Biochemist: How does the starting minibinder sit on its target, an SRPBCC family protein from Azospirillum?

Target: MPLVTATSHLPVPARRVWPLVRWNGALGDWYPGAVSVIVEGAGKGALRRLRLYDGAPVVHRLEHVSRIDDAYTYAVVEGPYPVADLLAQIRLRADGERQAALDWTATFRPLSTHPNQGAEAEAERFVRDLYDAGMARLRSLLQP

Starting design: MSEDVRRTIAHLARMVREFLRVAAAGGPTALEELANLALDIRITVHKLPKMIKKDKERRARLRRNGLPVD

Structural biologist: It lays two helices against the target's strands and an adjoining loop. On helix 1, binder H11 hydrogen-bonds to target D69 and R91, while binder M15 and E18 lean on target I68. Along helix 2, binder N36, L39 and D40 gather around target H64, and binder I43, H46 and K47 continue across the strands toward target L3. These structures and all the effects on binding are computed rather than measured, so they may be mistaken.

Biochemist: The first candidate is R14K/K50G. What does it change?

Structural biologist: Binder R14, on helix 1, forms a salt bridge with target D69 but lies near the positive target R91. Binder K50, on helix 2, only grazes target L3. Predicted affinity increases, and this becomes the working design. K14 keeps the salt bridge, rests against target I68 and hydrogen-bonds to its backbone, while G50 makes no lasting contact. Binder R7 also settles against target R93, and binder M15 eases off I68. Less repulsion from R91 may help, but neither edit is tested alone.

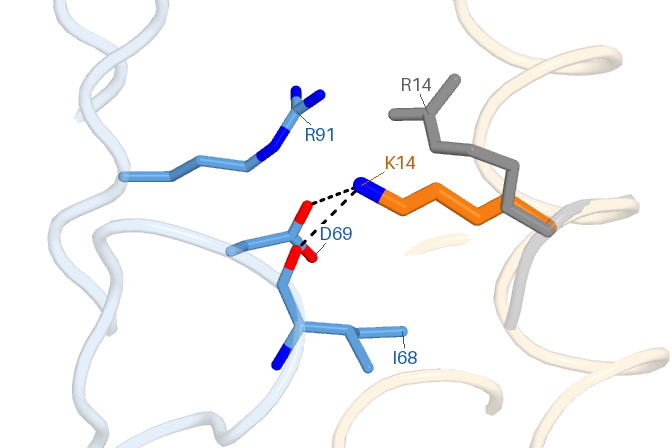
Binder edit R14K, with the old side chain in gray, the new one in orange and target I68, D69 and R91 in blue. Each close-up shows one of several predicted models, with close polar atoms joined by dashes; the text goes by what most predictions agree on, which may be fewer bonds.

Biochemist: What about L39T on helix 2?

Structural biologist: Binder L39 lies against H64 and L87 on the target's strands. The edit is predicted to be advantageous and is carried forward. T39 still touches H64 but no longer reaches L87. A smaller, partly polar side chain may fit better beside the histidine, though the contacts alone don't explain the gain.

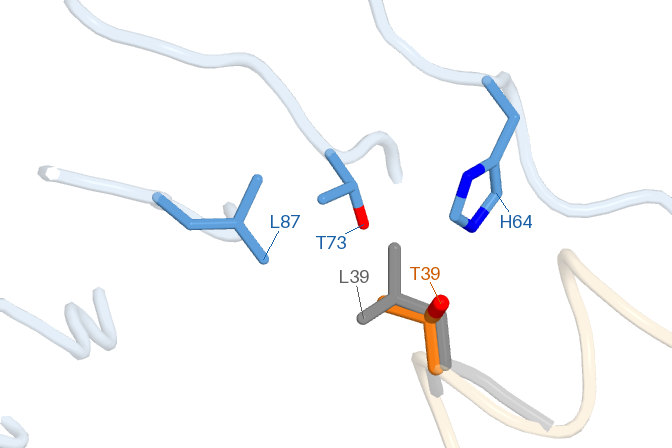
Binder edit L39T beside target H64, T73 and L87.

Biochemist: And threonine one turn along, I43T?

Structural biologist: Binder I43 rests on target Q89 and T105. Predicted affinity decreases sharply, so isoleucine stays. The candidate has no reliable placement on the target, which leaves no new contacts to read. Threonine probably lacks the nonpolar bulk to cover this patch of strand.

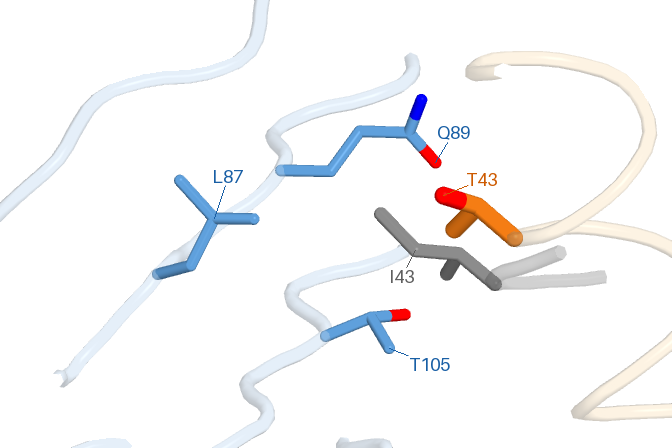
Binder edit I43T with target L87, Q89 and T105.

Biochemist: How does E18F/N36F fare?

Structural biologist: Binder E18 touches target I68, and binder N36 sits against target H64, sharing a backbone hydrogen bond with it. The pair is predicted to be very damaging and is dropped. No dependable pose emerges. Either phenyl ring could be too bulky for a site that held a polar side chain.

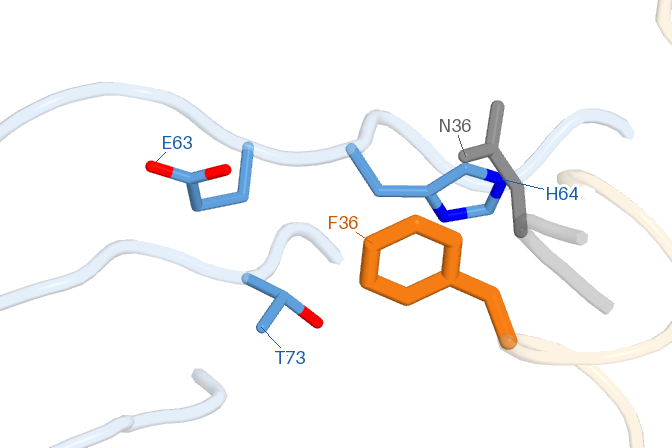
Binder edit N36F near target E63, H64 and T73.

Biochemist: What happens with R7G/K14Y, both on helix 1?

Structural biologist: Binder R7 lies against target R93 despite their like charges, and binder K14 holds the target loop at I68 and D69. Predicted affinity decreases steeply, and the binder's position becomes uncertain. Tyrosine cannot make the salt bridge and glycine may loosen the helix, so either could be responsible.

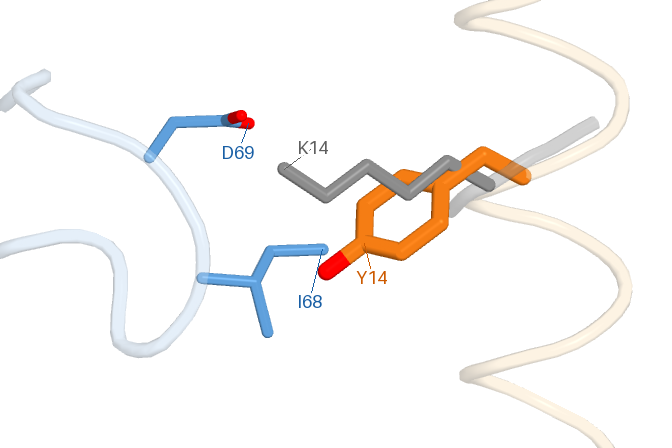
Binder edit K14Y, laid onto the earlier design's pose, with target I68 and D69.

Biochemist: What does D40E do?

Structural biologist: Binder D40, midway along helix 2, presses on target H64 and hydrogen-bonds to target H64, T73 and Q89. The edit is predicted to be severely damaging, with no trustworthy pose. Since the charge is unchanged, the extra methylene probably carries the carboxylate out of register with those partners.

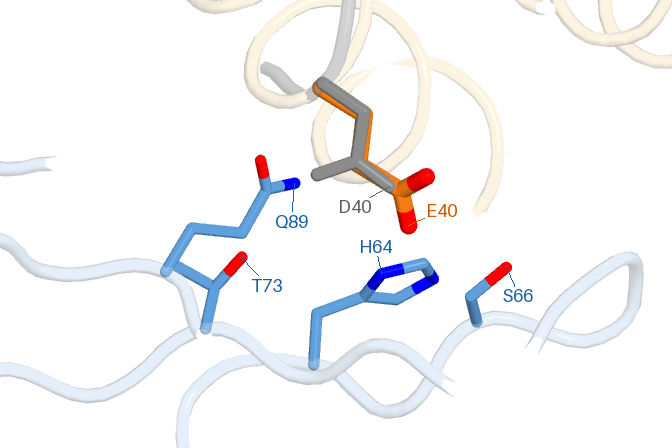
Binder edit D40E among target H64, S66, T73 and Q89.

Biochemist: And R7K?

Structural biologist: Binder R7 has that like-charge contact with target R93. Lysine is predicted to be tolerated, with no clear gain, so the working design keeps arginine. K7 stays near R93 without resting on it, and binder R21 comes close to the similarly charged target R67. The charge at position 7 is preserved, but the contacts don't show why so little changes.

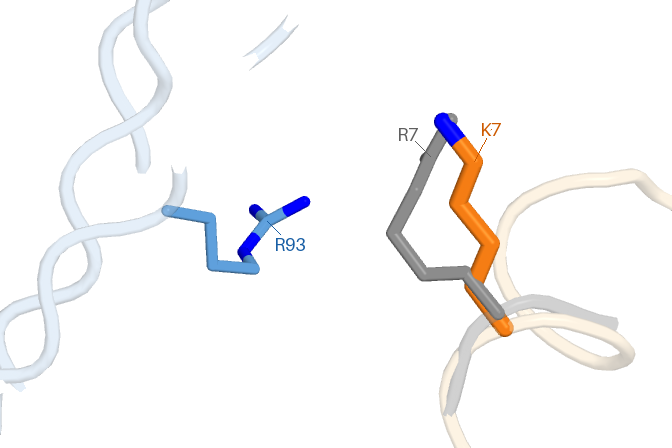
Binder edit R7K next to target R93.

Biochemist: What if that position is neutral, with R7Q?

Structural biologist: This again replaces the arginine lying against target R93. Predicted affinity is essentially unchanged, and R7 stays. Q7 only brushes R93. Lost packing and relieved repulsion might cancel, or the position may contribute little in this pose.

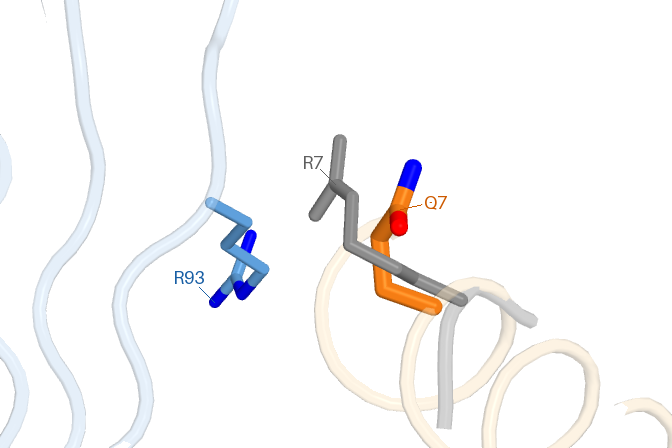
Binder edit R7Q next to target R93.

Biochemist: How about E33W?

Structural biologist: Binder E33, early in helix 2, leans on R67 in the target loop. There is a large decrease in predicted affinity, and no convincing pose. The indole may crowd the loop, and removing a negative charge near the arginine could add to the cost.

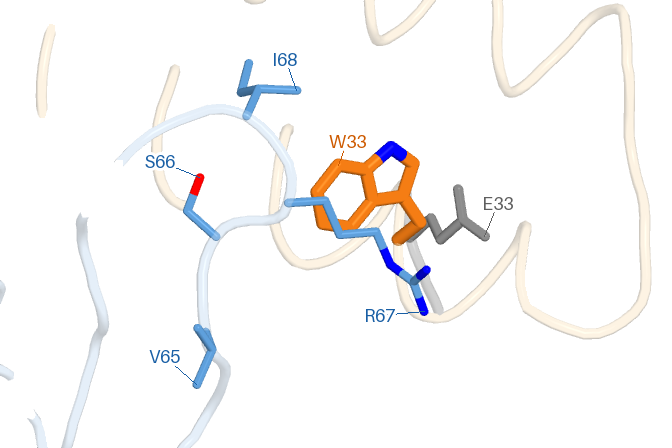
Binder edit E33W, laid onto the earlier design's pose, with target V65, S66, R67 and I68.

Biochemist: What comes of N36Q?

Structural biologist: Binder N36 has its packing and backbone hydrogen bond with target H64. Glutamine is predicted to be highly damaging, leaving the complex poorly defined. The amide is retained, so the likely problem is its longer reach.

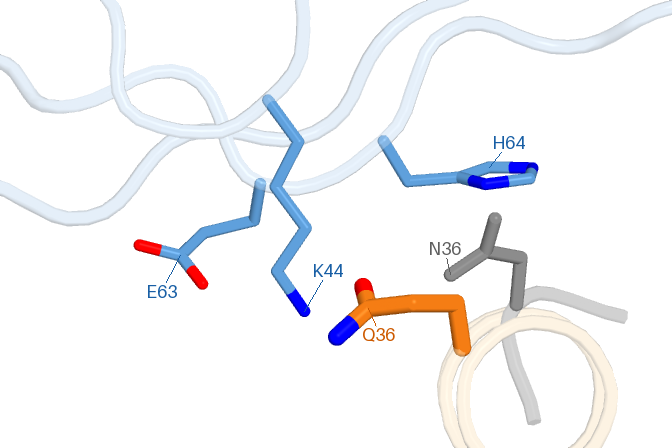
Binder edit N36Q with target K44, E63 and H64.

Biochemist: And M15Y/K47V, one edit on each helix?

Structural biologist: Binder M15 now only skims target I68, while binder K47 lies across target L3 and T105. Together the edits are predicted to be very damaging, and the binder finds no settled position. Valine may be too short to reach the strands, or tyrosine may crowd the loop.

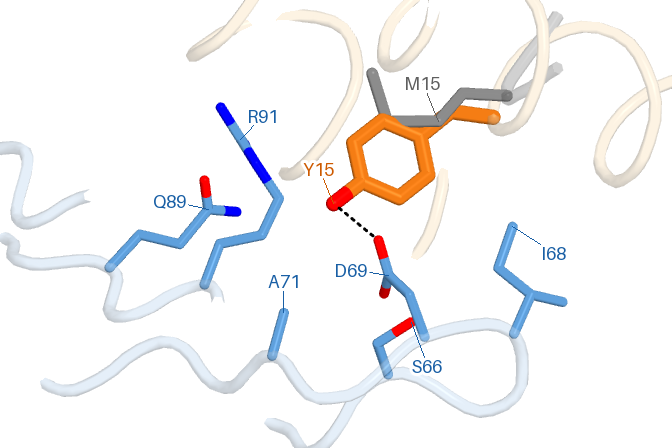
Binder edit M15Y with nearby target residues, including I68, D69 and R91.

Biochemist: What about N36H/T39L?

Structural biologist: Binder N36 and T39 both touch target H64. Predicted affinity decreases greatly, without a reliable pose. Leucine at 39 undoes an earlier gain, so it plausibly accounts for some of the loss, but this pair cannot show the histidine's share.

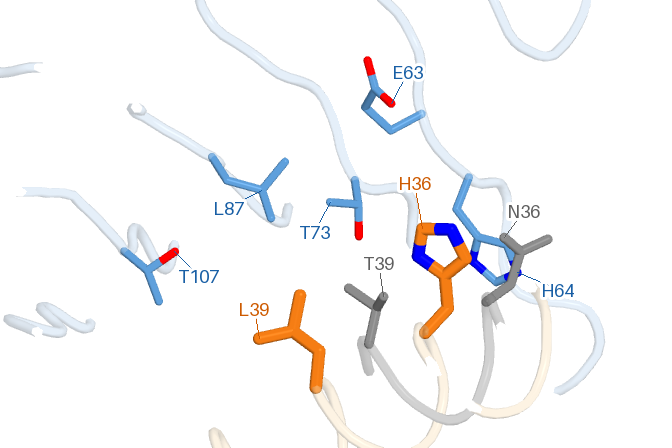
Binder edits N36H/T39L with target E63, H64, T73, L87 and T107.

Biochemist: How does H11E/D40K turn out?

Structural biologist: Binder H11 hydrogen-bonds to target D69 and R91 and rests on R91, while binder D40 bonds to target H64, T73 and Q89. The combination is predicted to be strongly damaging, and its placement is unclear. Lysine cannot accept hydrogen bonds as aspartate does, and glutamate might repel D69. Either or both could matter.

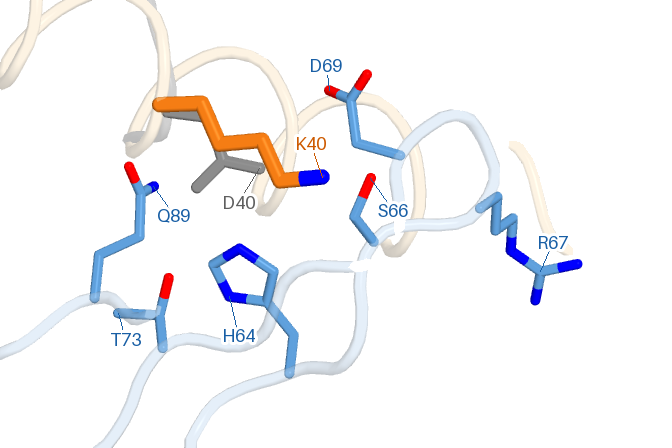
Binder edit D40K, laid onto the earlier design's pose, with target residues including H64, T73 and Q89.

Biochemist: And K14L/D40E?

Structural biologist: Binder K14 grips target I68 and D69, and binder D40 has its polar network around target H64. Predicted affinity decreases by a wide margin, so neither edit is kept. The binder adopts a different pose, with L14 against target Q89, T105 and T107. E40 hydrogen-bonds to target S66 and touches target I68. These contacts apparently don't replace the old ones. D40E alone is already very costly, so the leucine's effect is unclear.

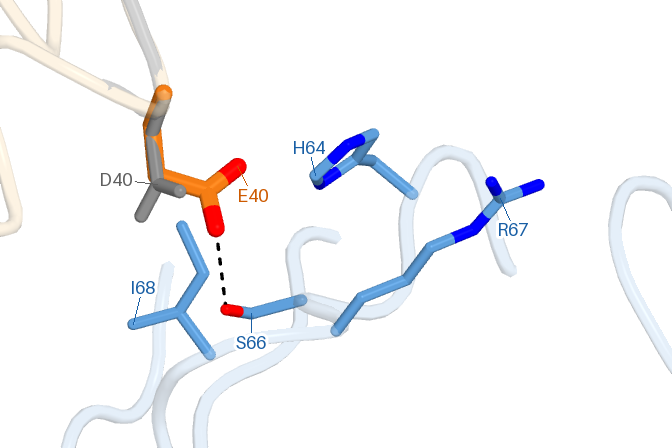
Binder edit D40E, with the old binder laid onto the new pose, beside target H64, S66, R67 and I68.

Biochemist: How does E33K/K47T fare?

Structural biologist: Binder E33 leans on target R67, and binder K47 on target L3 and T105. The pair is predicted to be very damaging, gives no dependable pose and is not kept. Lysine at 33 may repel R67, and threonine at 47, like valine, may fall short of the strands.

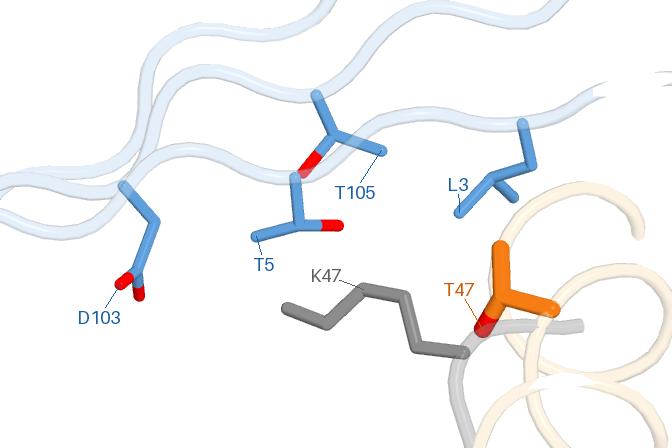
Binder edit K47T with target L3, T5, D103 and T105.

Biochemist: What does N36H do by itself?

Structural biologist: It replaces the asparagine against target H64 while leaving binder T39 in place. It is predicted to be severely damaging, with no credible pose, so it could suffice to explain the N36H/T39L result. Phenylalanine, glutamine and histidine are all larger than asparagine, which suggests that room at 36 is limited.

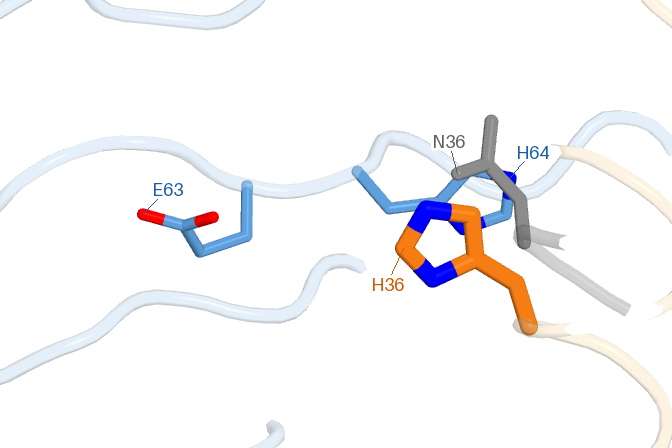
Binder edit N36H beside target E63 and H64.

Biochemist: What about H11Q/K47F?

Structural biologist: Binder H11 bridges target D69 and R91, and binder K47 lies on target L3 and T105. Predicted affinity increases greatly, and this becomes the working design. The pose shifts, with F47 spreading over target L3, Q89, T105, A106 and T107. Q11 keeps the packing and hydrogen bond with R91 but not the bond to D69. Elsewhere, binder R7 gains a salt bridge to target D103, and binder N36 hydrogen-bonds to the backbone of target V65 and R67. Binder E33 leaves R67, and binder D40 gives up its bonds to target T73 and Q89. A broad ring plausibly suits this uncharged strand surface better than lysine does, but neither edit can take the credit alone.

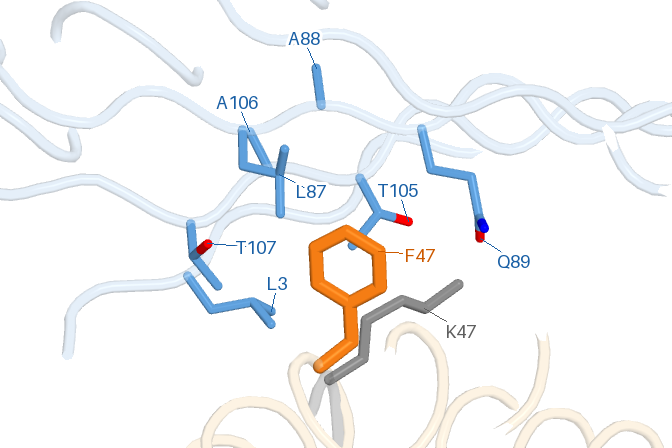
Binder edit K47F, with the old binder laid onto the new pose, among target residues including L3, Q89, T105, A106 and T107.

Biochemist: Which design ranks best overall?

Structural biologist: The one carrying H11Q/R14K/L39T/K47F/K50G. Its predicted affinity is far above that of the start, and its modelled interface is well defined.

Final design: MSEDVRRTIAQLAKMVREFLRVAAAGGPTALEELANLATDIRITVHFLPGMIKKDKERRARLRRNGLPVD

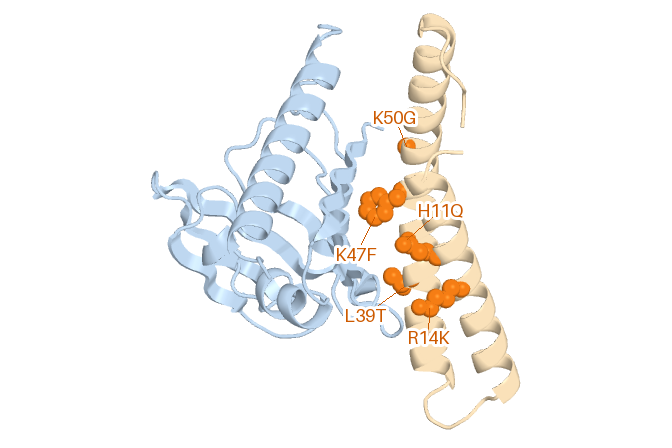
The whole final complex, with the target in pale blue, the binder in pale orange and side chains that differ from the start as orange spheres.

Biochemist: So what does this target want from a binder?

Structural biologist: On helix 1, the predictions favor a hydrogen-bonding glutamine at 11 against target R91 and lysine at 14 for target I68 and D69, though each arrives with a second edit. On helix 2, they favor compact polar residues, N36, T39 and D40, around target H64. Nonpolar bulk follows, with binder I43 now on target H64 and T73, and binder F47 across the strands. Further along the interface, binder H46 hydrogen-bonds to target T107, binder M51 touches target L3, and binder K54 pairs with target E124.

The predictions disfavor larger side chains at binder positions 36, 39 and 40, even by one methylene at 36 or 40, as well as threonine at 43 and tryptophan at 33. Position 7 accepts lysine or glutamine. All these limits come from before the pose shifts, so they may differ in the final design, particularly where binder R7 now reaches target D103.